Student: How does a binder cover a patch where greasy side chains lie among charged groups and exposed backbone? That is the problem posed by this PIN domain-containing protein from Algoriphagus.

The target: MVKIFLDTNVVIDLLGKRQPFFEDAKKFLILAQNGLARLFIAECSLGNLFYLAFEVYKIPQLEFSMHEFISICEIASSGKKVISQSLNSEFKDKEDGLQYYTALDNKMDFLITRDKKDFKYGYGKMPVLSPVEFFA

The starting nanobody: QVQLVESGGGLVQPGGSLRLSCAASGFTFSDYAMNWYRQVPGQGLEWVTSIFDDILIFYADSVKGRFTVSRDNPKSTVSLQMNSLKPEDTGVYYCMAKNQYQPDDEHWGQGTQVTVSS

This is the structural model for those sequences.
Amino acid sequence: MVKIFLDTNVVIDLLGKRQPFFEDAKKFLILAQNGLARLFIAECSLGNLFYLAFEVYKIPQLEFSMHEFISICEIASSGKKVISQSLNSEFKDKEDGLQYYTALDNKMDFLITRDKKDFKYGYGKMPVLSPVEFFA
Amino acid sequence: QVQLVESGGGLVQPGGSLRLSCAASGFTFSDYAMNWYRQVPGQGLEWVTSIFDDILIFYADSVKGRFTVSRDNPKSTVSLQMNSLKPEDTGVYYCMAKNQYQPDDEHWGQGTQVTVSS
Repeated sequence: MVKIFLDTNVVIDLLGKRQPFFEDAKKFLILAQNGLARLFIAECSLGNLFYLAFEVYKIPQLEFSMHEFISICEIASSGKKVISQSLNSEFKDKEDGLQYYTALDNKMDFLITRDKKDFKYGYGKMPVLSPVEFFA
Repeated sequence: QVQLVESGGGLVQPGGSLRLSCAASGFTFSDYAMNWYRQVPGQGLEWVTSIFDDILIFYADSVKGRFTVSRDNPKSTVSLQMNSLKPEDTGVYYCMAKNQYQPDDEHWGQGTQVTVSS
């Protein structure tokens, strides 16, 4: 099965049903529910995800949506190695580096983000695609 | 013994076409996602396309609409049809097999040269 890592903003698009981005983001859930893909988010990103979803965007009925999301999505672990890789990297946003190296260390097939240029500093062989590119 | 052998590279004029092939042996071909990468002179390794099965096929933006990947599981081959070739497509093209169940298990071919030039 293809292993797909979702950056935090794609997950927020999904949870908040943010148009137009939600239309491609929901297709990832369909792939996973049909057993065609495994979806992942970084453990180290969960605090930021909760803050953005509950406090910044105040997404309606989020407890239900989060339970549904977690039932489908898997959590990729981060360790000291990933922290060091991000800190030593050329990533301008070290949190983006944490996501990238978590995905790389967990052998993801793709990292999905709307902001590909923010991830151009990764040196691994893992492709970084937007949701539009992935489904085109 | 695991082997991936690329073939079909060569010299072609801009706008031309080439068909690359990758023959695999020594592993259960259907368990692997098949990938094409290219090494462009003066640049790093660039992902080109991945094929997991007949439905899950992905392309880099730079090649969409021009390149078509396909696989033949009974023959243990993956092919890359490259149309409307441009000078920036010049490079060494590598076939890579990644196990879909054991992601640390991957194999690389030795590459085939593609040169797009007048």

Tutor: Burying hydrocarbon is generally favorable, but polar groups stripped of water need new partners. We can weigh each swap against the parent, meaning the best design so far. All structures and changes in binding here are computed, and none is measured. Numbering runs sequentially along each chain, without an antibody numbering scheme.

Student: What happens in the first trial, L56K in the binder's CDR2?

Tutor: It is predicted to impair binding. Leucine only grazes target V2 and L36, and lysine only grazes target F134, but the whole nanobody settles differently. Its framework Y37 loses hold of target K125, and its W47 leaves target F110. New contacts, including a salt bridge from binder D61 to target K116, apparently fail to compensate. A charge probably suits these hydrophobic neighbors poorly.

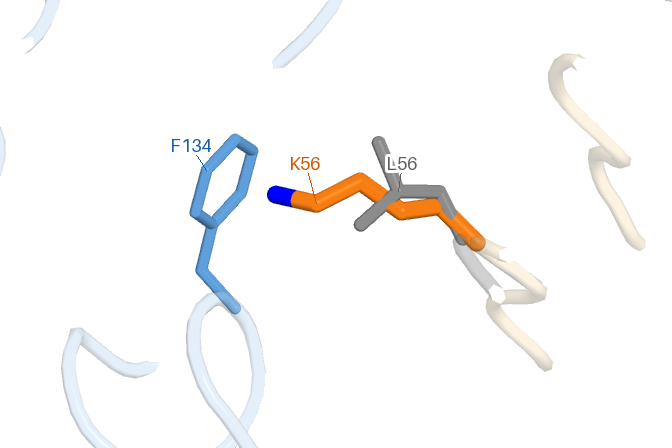
L56K near target F134, with the old binder overlaid on the new pose; the old side chain is gray, the new one orange and target residues blue. The close-ups each come from a single predicted structure, whose polar contacts are dashed; the discussion ignores those that don't recur across predictions.

Student: What about Q100I, in CDR3?

Tutor: The modelled interface deteriorates sharply. Glutamine donates a hydrogen bond to the backbone of target M1, which isoleucine's side chain cannot do. The variant has no reliable placement on the target, so blaming that lost bond is an inference.

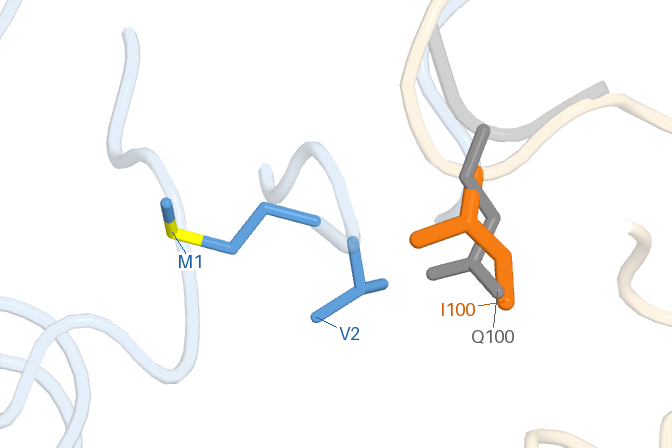
Q100I with target M1 and V2.

Student: And the smaller valine, Q100V?

Tutor: This also underperforms badly in silico, again without a trustworthy binding arrangement. Trimming a carbon does not help. Both replacements lack the amide that reaches target M1, and both branch close to the backbone, which could also disturb the loop.

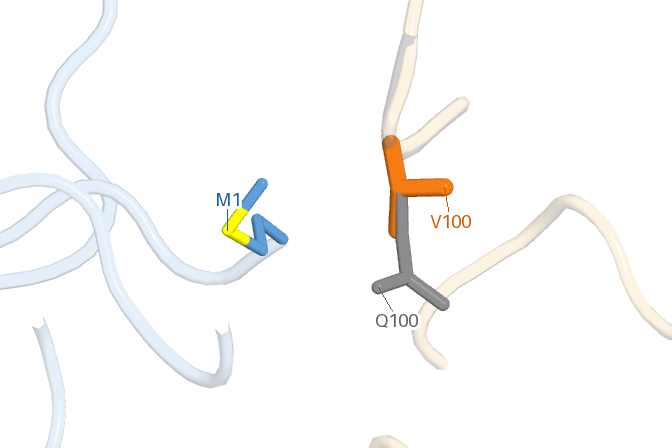
Q100V overlaid on the parent's pose, with target M1.

Student: How does F58Y fare in CDR2?

Tutor: It is expected to reduce affinity greatly. Phenylalanine rests against target F110 and F134, whereas the tyrosine variant cannot be placed with confidence. The added hydroxyl may be hard to accommodate in that hydrophobic spot.

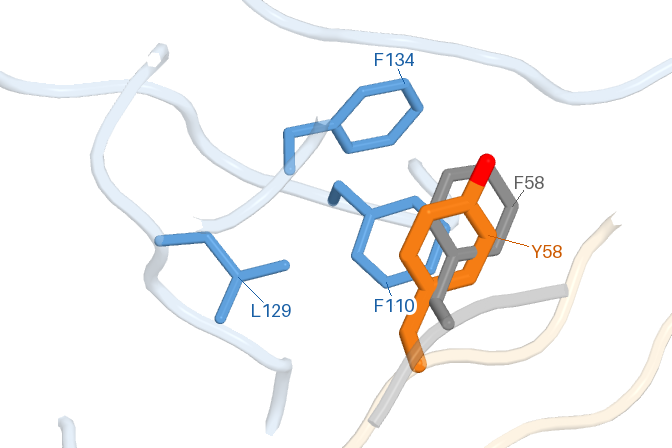
F58Y with target F110, L129 and F134.

Student: What does E106Q do in CDR3?

Tutor: The modelled interface deteriorates. Glutamate forms a salt bridge with target K125, while neutral glutamine merely brushes target K107. Binder L45 gains contact with that K125, but binder K64 loses its hydrogen bond to the backbone of target E133. The shapes are similar, so the charge is probably what matters. The starting design remains the parent.

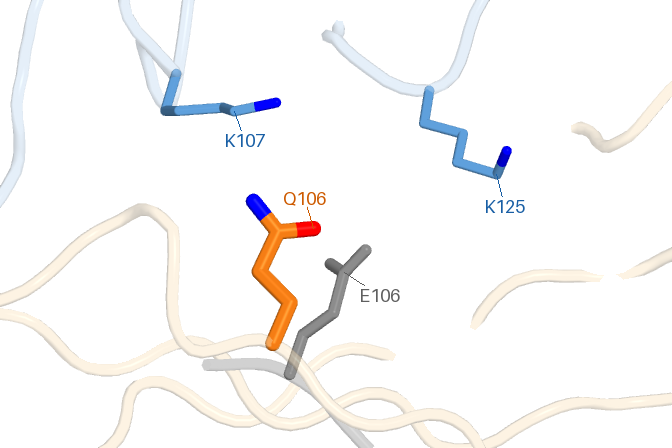
E106Q with target K107 and K125.

Student: Back at binder position 58, what about F58V?

Tutor: It is predicted to improve binding, and it becomes the parent. Valine keeps the contacts with target F110 and F134, and nearby binder L56 now lies against target V2 and F134. The smaller side chain plausibly lets this part of CDR2 nestle closer. An aromatic patch need not have an aromatic partner.

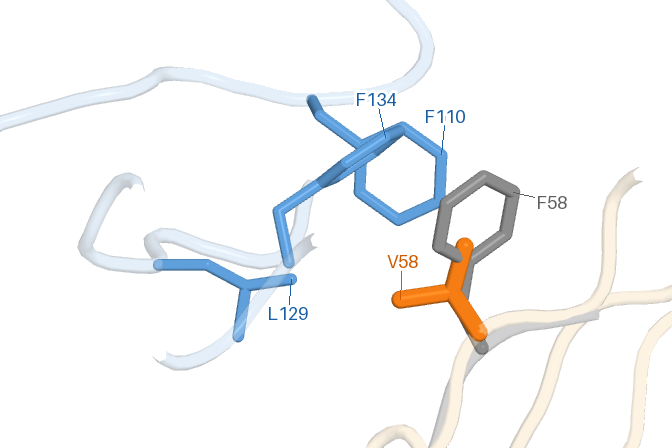
F58V with target F110, L129 and F134.

Student: And F52T, also in CDR2?

Tutor: That swap is expected to reduce affinity. Phenylalanine spans target V2, D109 and F110, while threonine reaches only V2. Binder K98 and Q100 pick up contact with target D109 and M1, respectively, but this seems a poor substitute for the ring's broad surface.

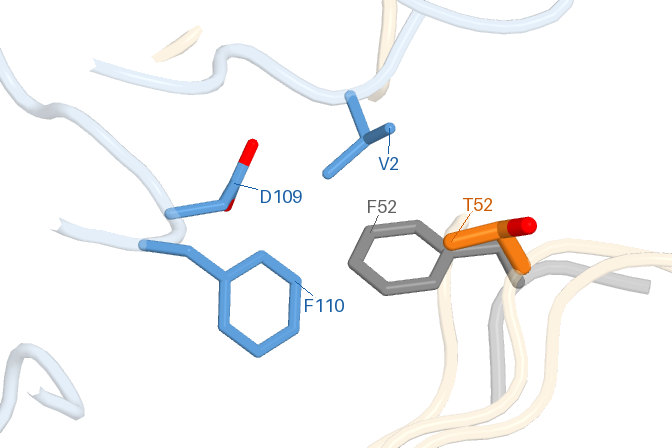
F52T with target V2, D109 and F110.

Student: How does the binder respond to L56M?

Tutor: It outperforms the parent in silico and is carried forward alongside F58V. Methionine preserves leucine's contacts with target V2 and F134 and adds target L31. Its long, flexible side chain seems to reach further into the hydrophobic patch. Lysine is long and flexible too, but brings a charge that methionine avoids.

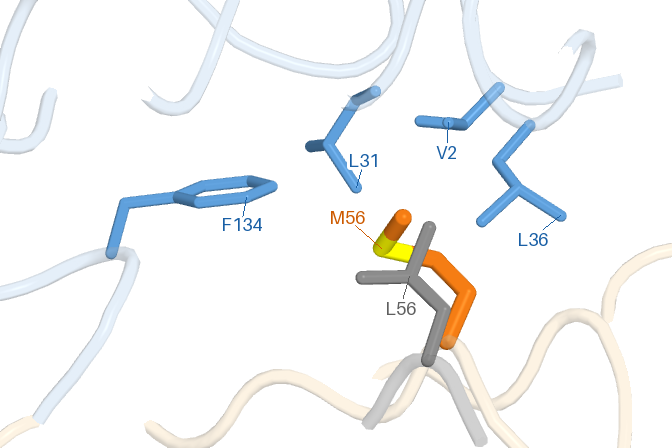
L56M with target V2, L31, L36 and F134.

Student: What does Q100I do in this new parent?

Tutor: Once more, it is predicted to impair binding severely. Glutamine's hydrogen bond to the backbone of target M1 is forfeited, and no dependable arrangement emerges. The extra CDR2 contacts apparently cannot make up for this change in CDR3.

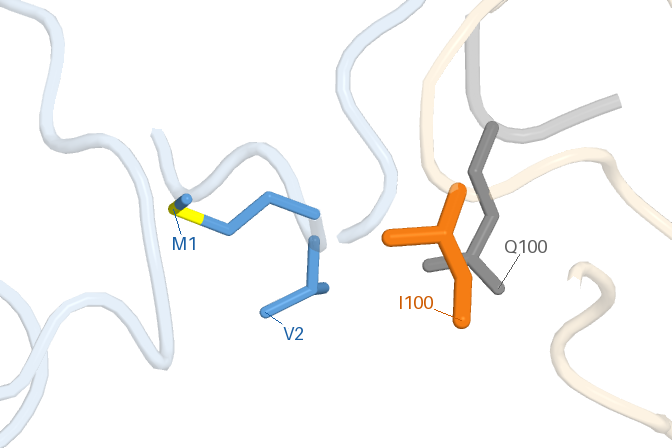
Q100I in the updated parent, with target M1 and V2.

Student: And Q102N, further along CDR3?

Tutor: Predicted binding is essentially unchanged, so the parent stays. Neither amide makes lasting contact with the target, and shortening the side chain presumably has little to disturb.

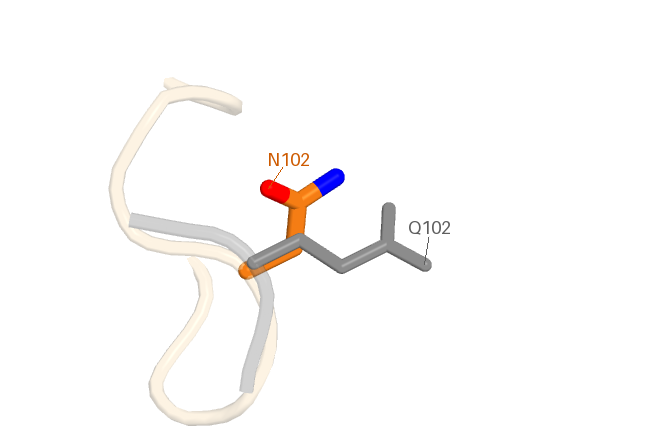
Q102N, with no target residue close enough to be drawn.

Student: What comes of F52Y in the binder?

Tutor: It underperforms in silico. Tyrosine touches target V2, D109 and F110 just as phenylalanine does, so the contacts do not explain the loss. Perhaps the hydroxyl is partly buried without a partner. Together with threonine, it suggests that this position prefers a large, wholly nonpolar side chain.

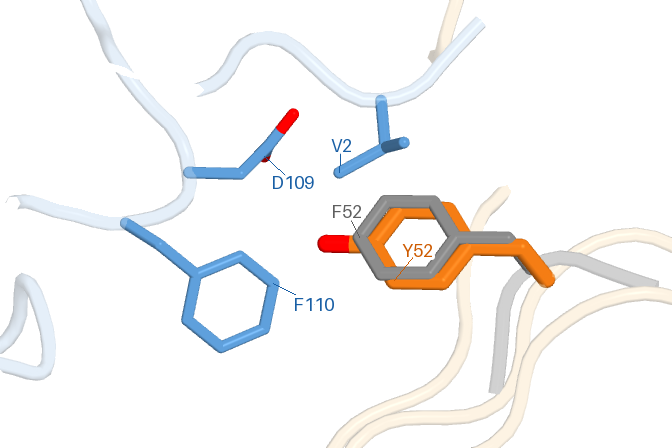
F52Y with target V2, D109 and F110.

Student: What about K98L, near the start of CDR3?

Tutor: A large drop in affinity is expected. Lysine leans on target K107, donates a hydrogen bond to its backbone and forms a salt bridge with target D109. Leucine can supply neither polar interaction, and the variant's position becomes uncertain. Covering those oxygens with hydrocarbon would probably be costly.

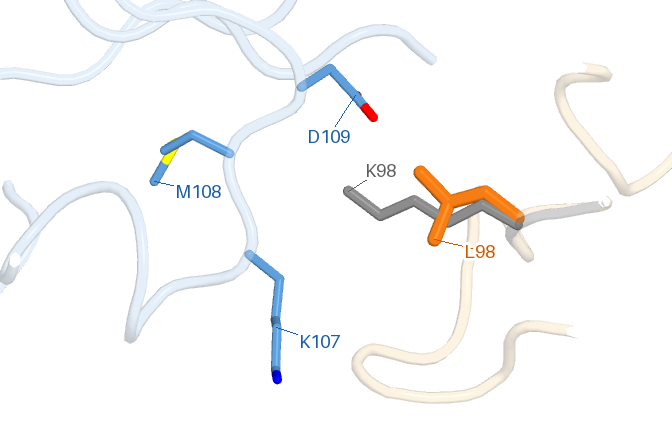
K98L overlaid on the parent's pose, with target K107, M108 and D109.

Student: How does V58Y turn out in CDR2?

Tutor: The modelled interface deteriorates. Tyrosine keeps valine's contacts with target F110 and F134, adds target L129 and hydrogen-bonds to the backbone of F134. Elsewhere, though, binder Y37 loses target K125, and binder W47 leaves target F110 while gaining target G124 and M126. Binder D61 pairs with target K116, as it does with L56K. The bulky ring may push the framework out of its seat, so local gains can come at a wider cost.

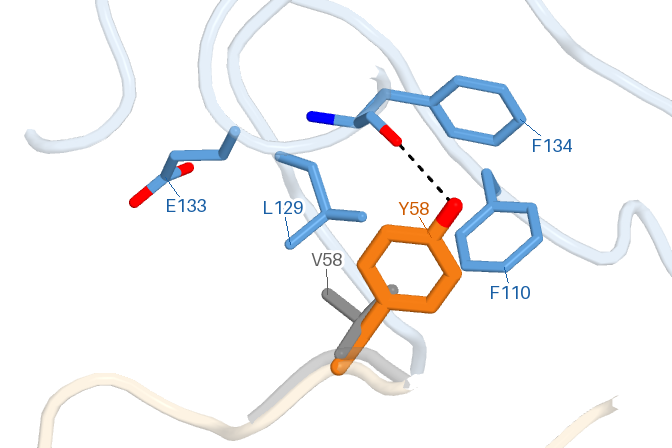
V58Y with target F110, L129, E133 and F134, the old binder overlaid on the new pose.

Student: And D104N, in CDR3?

Tutor: Expected affinity stays about level, and the parent is kept. Aspartate's salt bridge with target K107 dwindles to a glancing touch from asparagine. That pair may be exposed enough for water to replace it cheaply. Compared with E106Q, this suggests that salt bridges differ in worth.

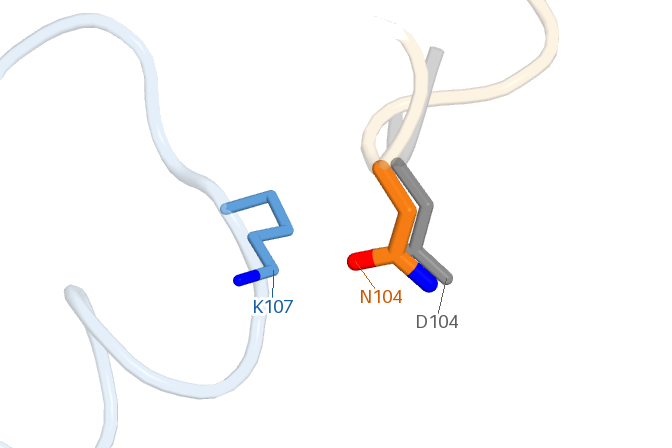
D104N with target K107.

Student: What does the binder make of K98P?

Tutor: The modelled interface deteriorates drastically, leaving no credible placement. Like leucine, proline cannot reproduce lysine's bonds to target D109 and the backbone of target K107. It may also distort the base of CDR3, but the missing amino group is what the two variants share.

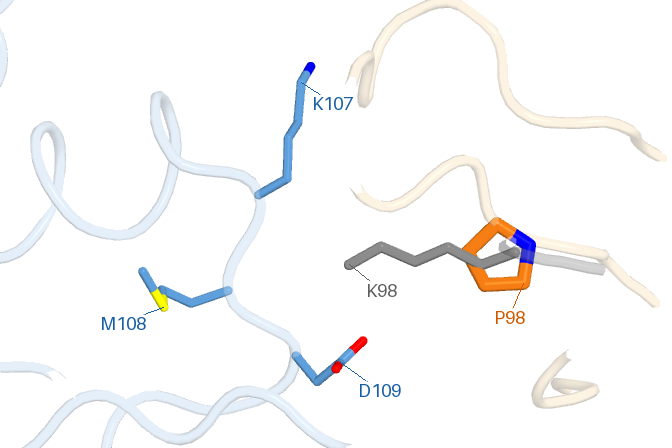
K98P overlaid on the parent's pose, with target K107, M108 and D109.

Student: What about P103V in the same loop?

Tutor: It is predicted to impair binding. Proline sits against target K107, whereas valine makes no persistent contact with the target. Both are small and nonpolar, so proline's advantage may lie in holding the loop in a suitable bend.

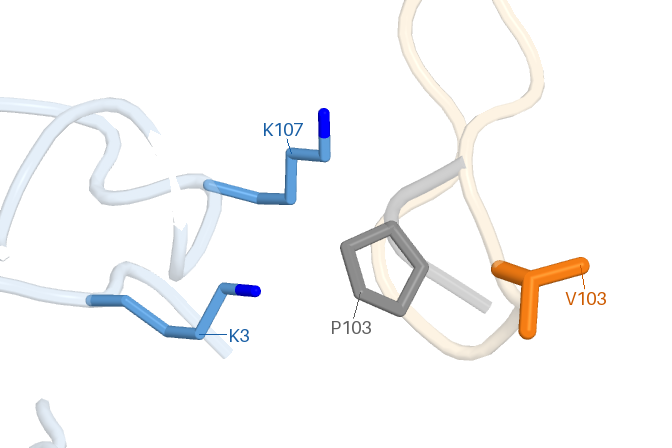
P103V with target K3 and K107.

Student: And Y101E, also in CDR3?

Tutor: It is expected to enhance affinity, and it is kept. Tyrosine has no consistent target contact, and glutamate only skims target M1, so the contacts explain little. An acid might complement nearby positive charge or be more comfortable in water than an exposed ring, but both ideas are conjecture.

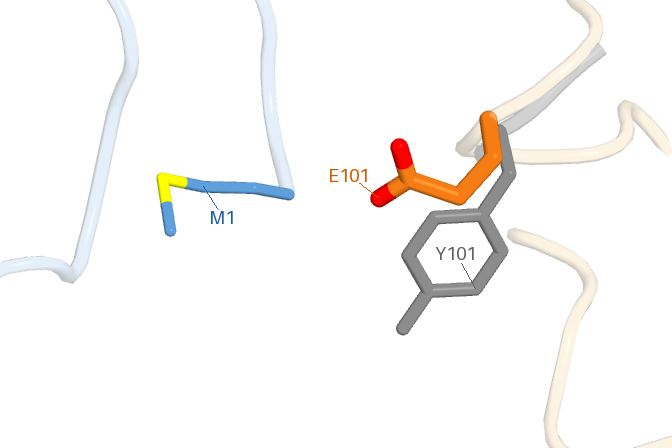
Y101E with target M1.

Student: Which design comes out best overall?

Tutor: The one carrying L56M, F58V and Y101E. It far outperforms the starting nanobody in silico, and its interface is predicted with confidence.

Its sequence: QVQLVESGGGLVQPGGSLRLSCAASGFTFSDYAMNWYRQVPGQGLEWVTSIFDDIMIVYADSVKGRFTVSRDNPKSTVSLQMNSLKPEDTGVYYCMAKNQEQPDDEHWGQGTQVTVSS

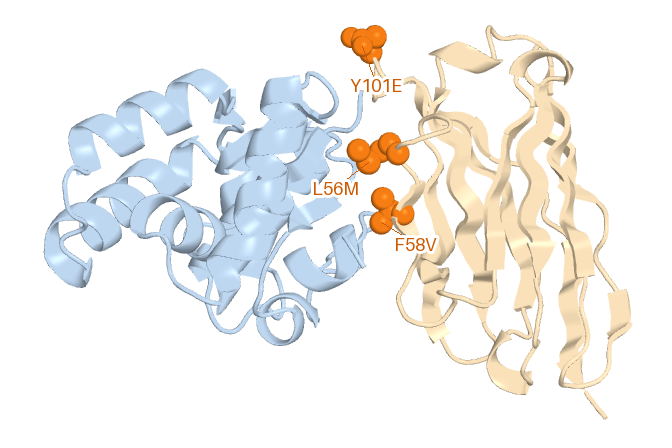
The whole final complex, with the target pale blue, the binder pale orange and the side chains that differ from the start as orange spheres.

Student: So what does this target want from a binder?

Tutor: The predictions favor fitted, nonpolar side chains in CDR2: F52 across target V2, D109 and F110, a flexible M56 reaching target L31, and a compact V58 against target F110 and F134. In CDR3 they favor specific polar partners: K98 for target D109 and the K107 backbone, Q100 for the target M1 backbone, and E106 for target K125. They also favor keeping binder P103 and placing glutamate at 101, though the reason for the latter is unclear. Binder positions 102 and 104 tolerate asparagine.

In the framework, Y37 and W108 meet target K125, and W47 covers target F110, P127 and L129. These residues are never swapped, but both variants that pull Y37 and W47 from their places have weaker predicted binding. The predictions argue against lysine at binder position 56, tyrosine at 52 or 58, threonine at 52 and a neutral amide at 106, and most consistently against nonpolar replacements for K98 or Q100.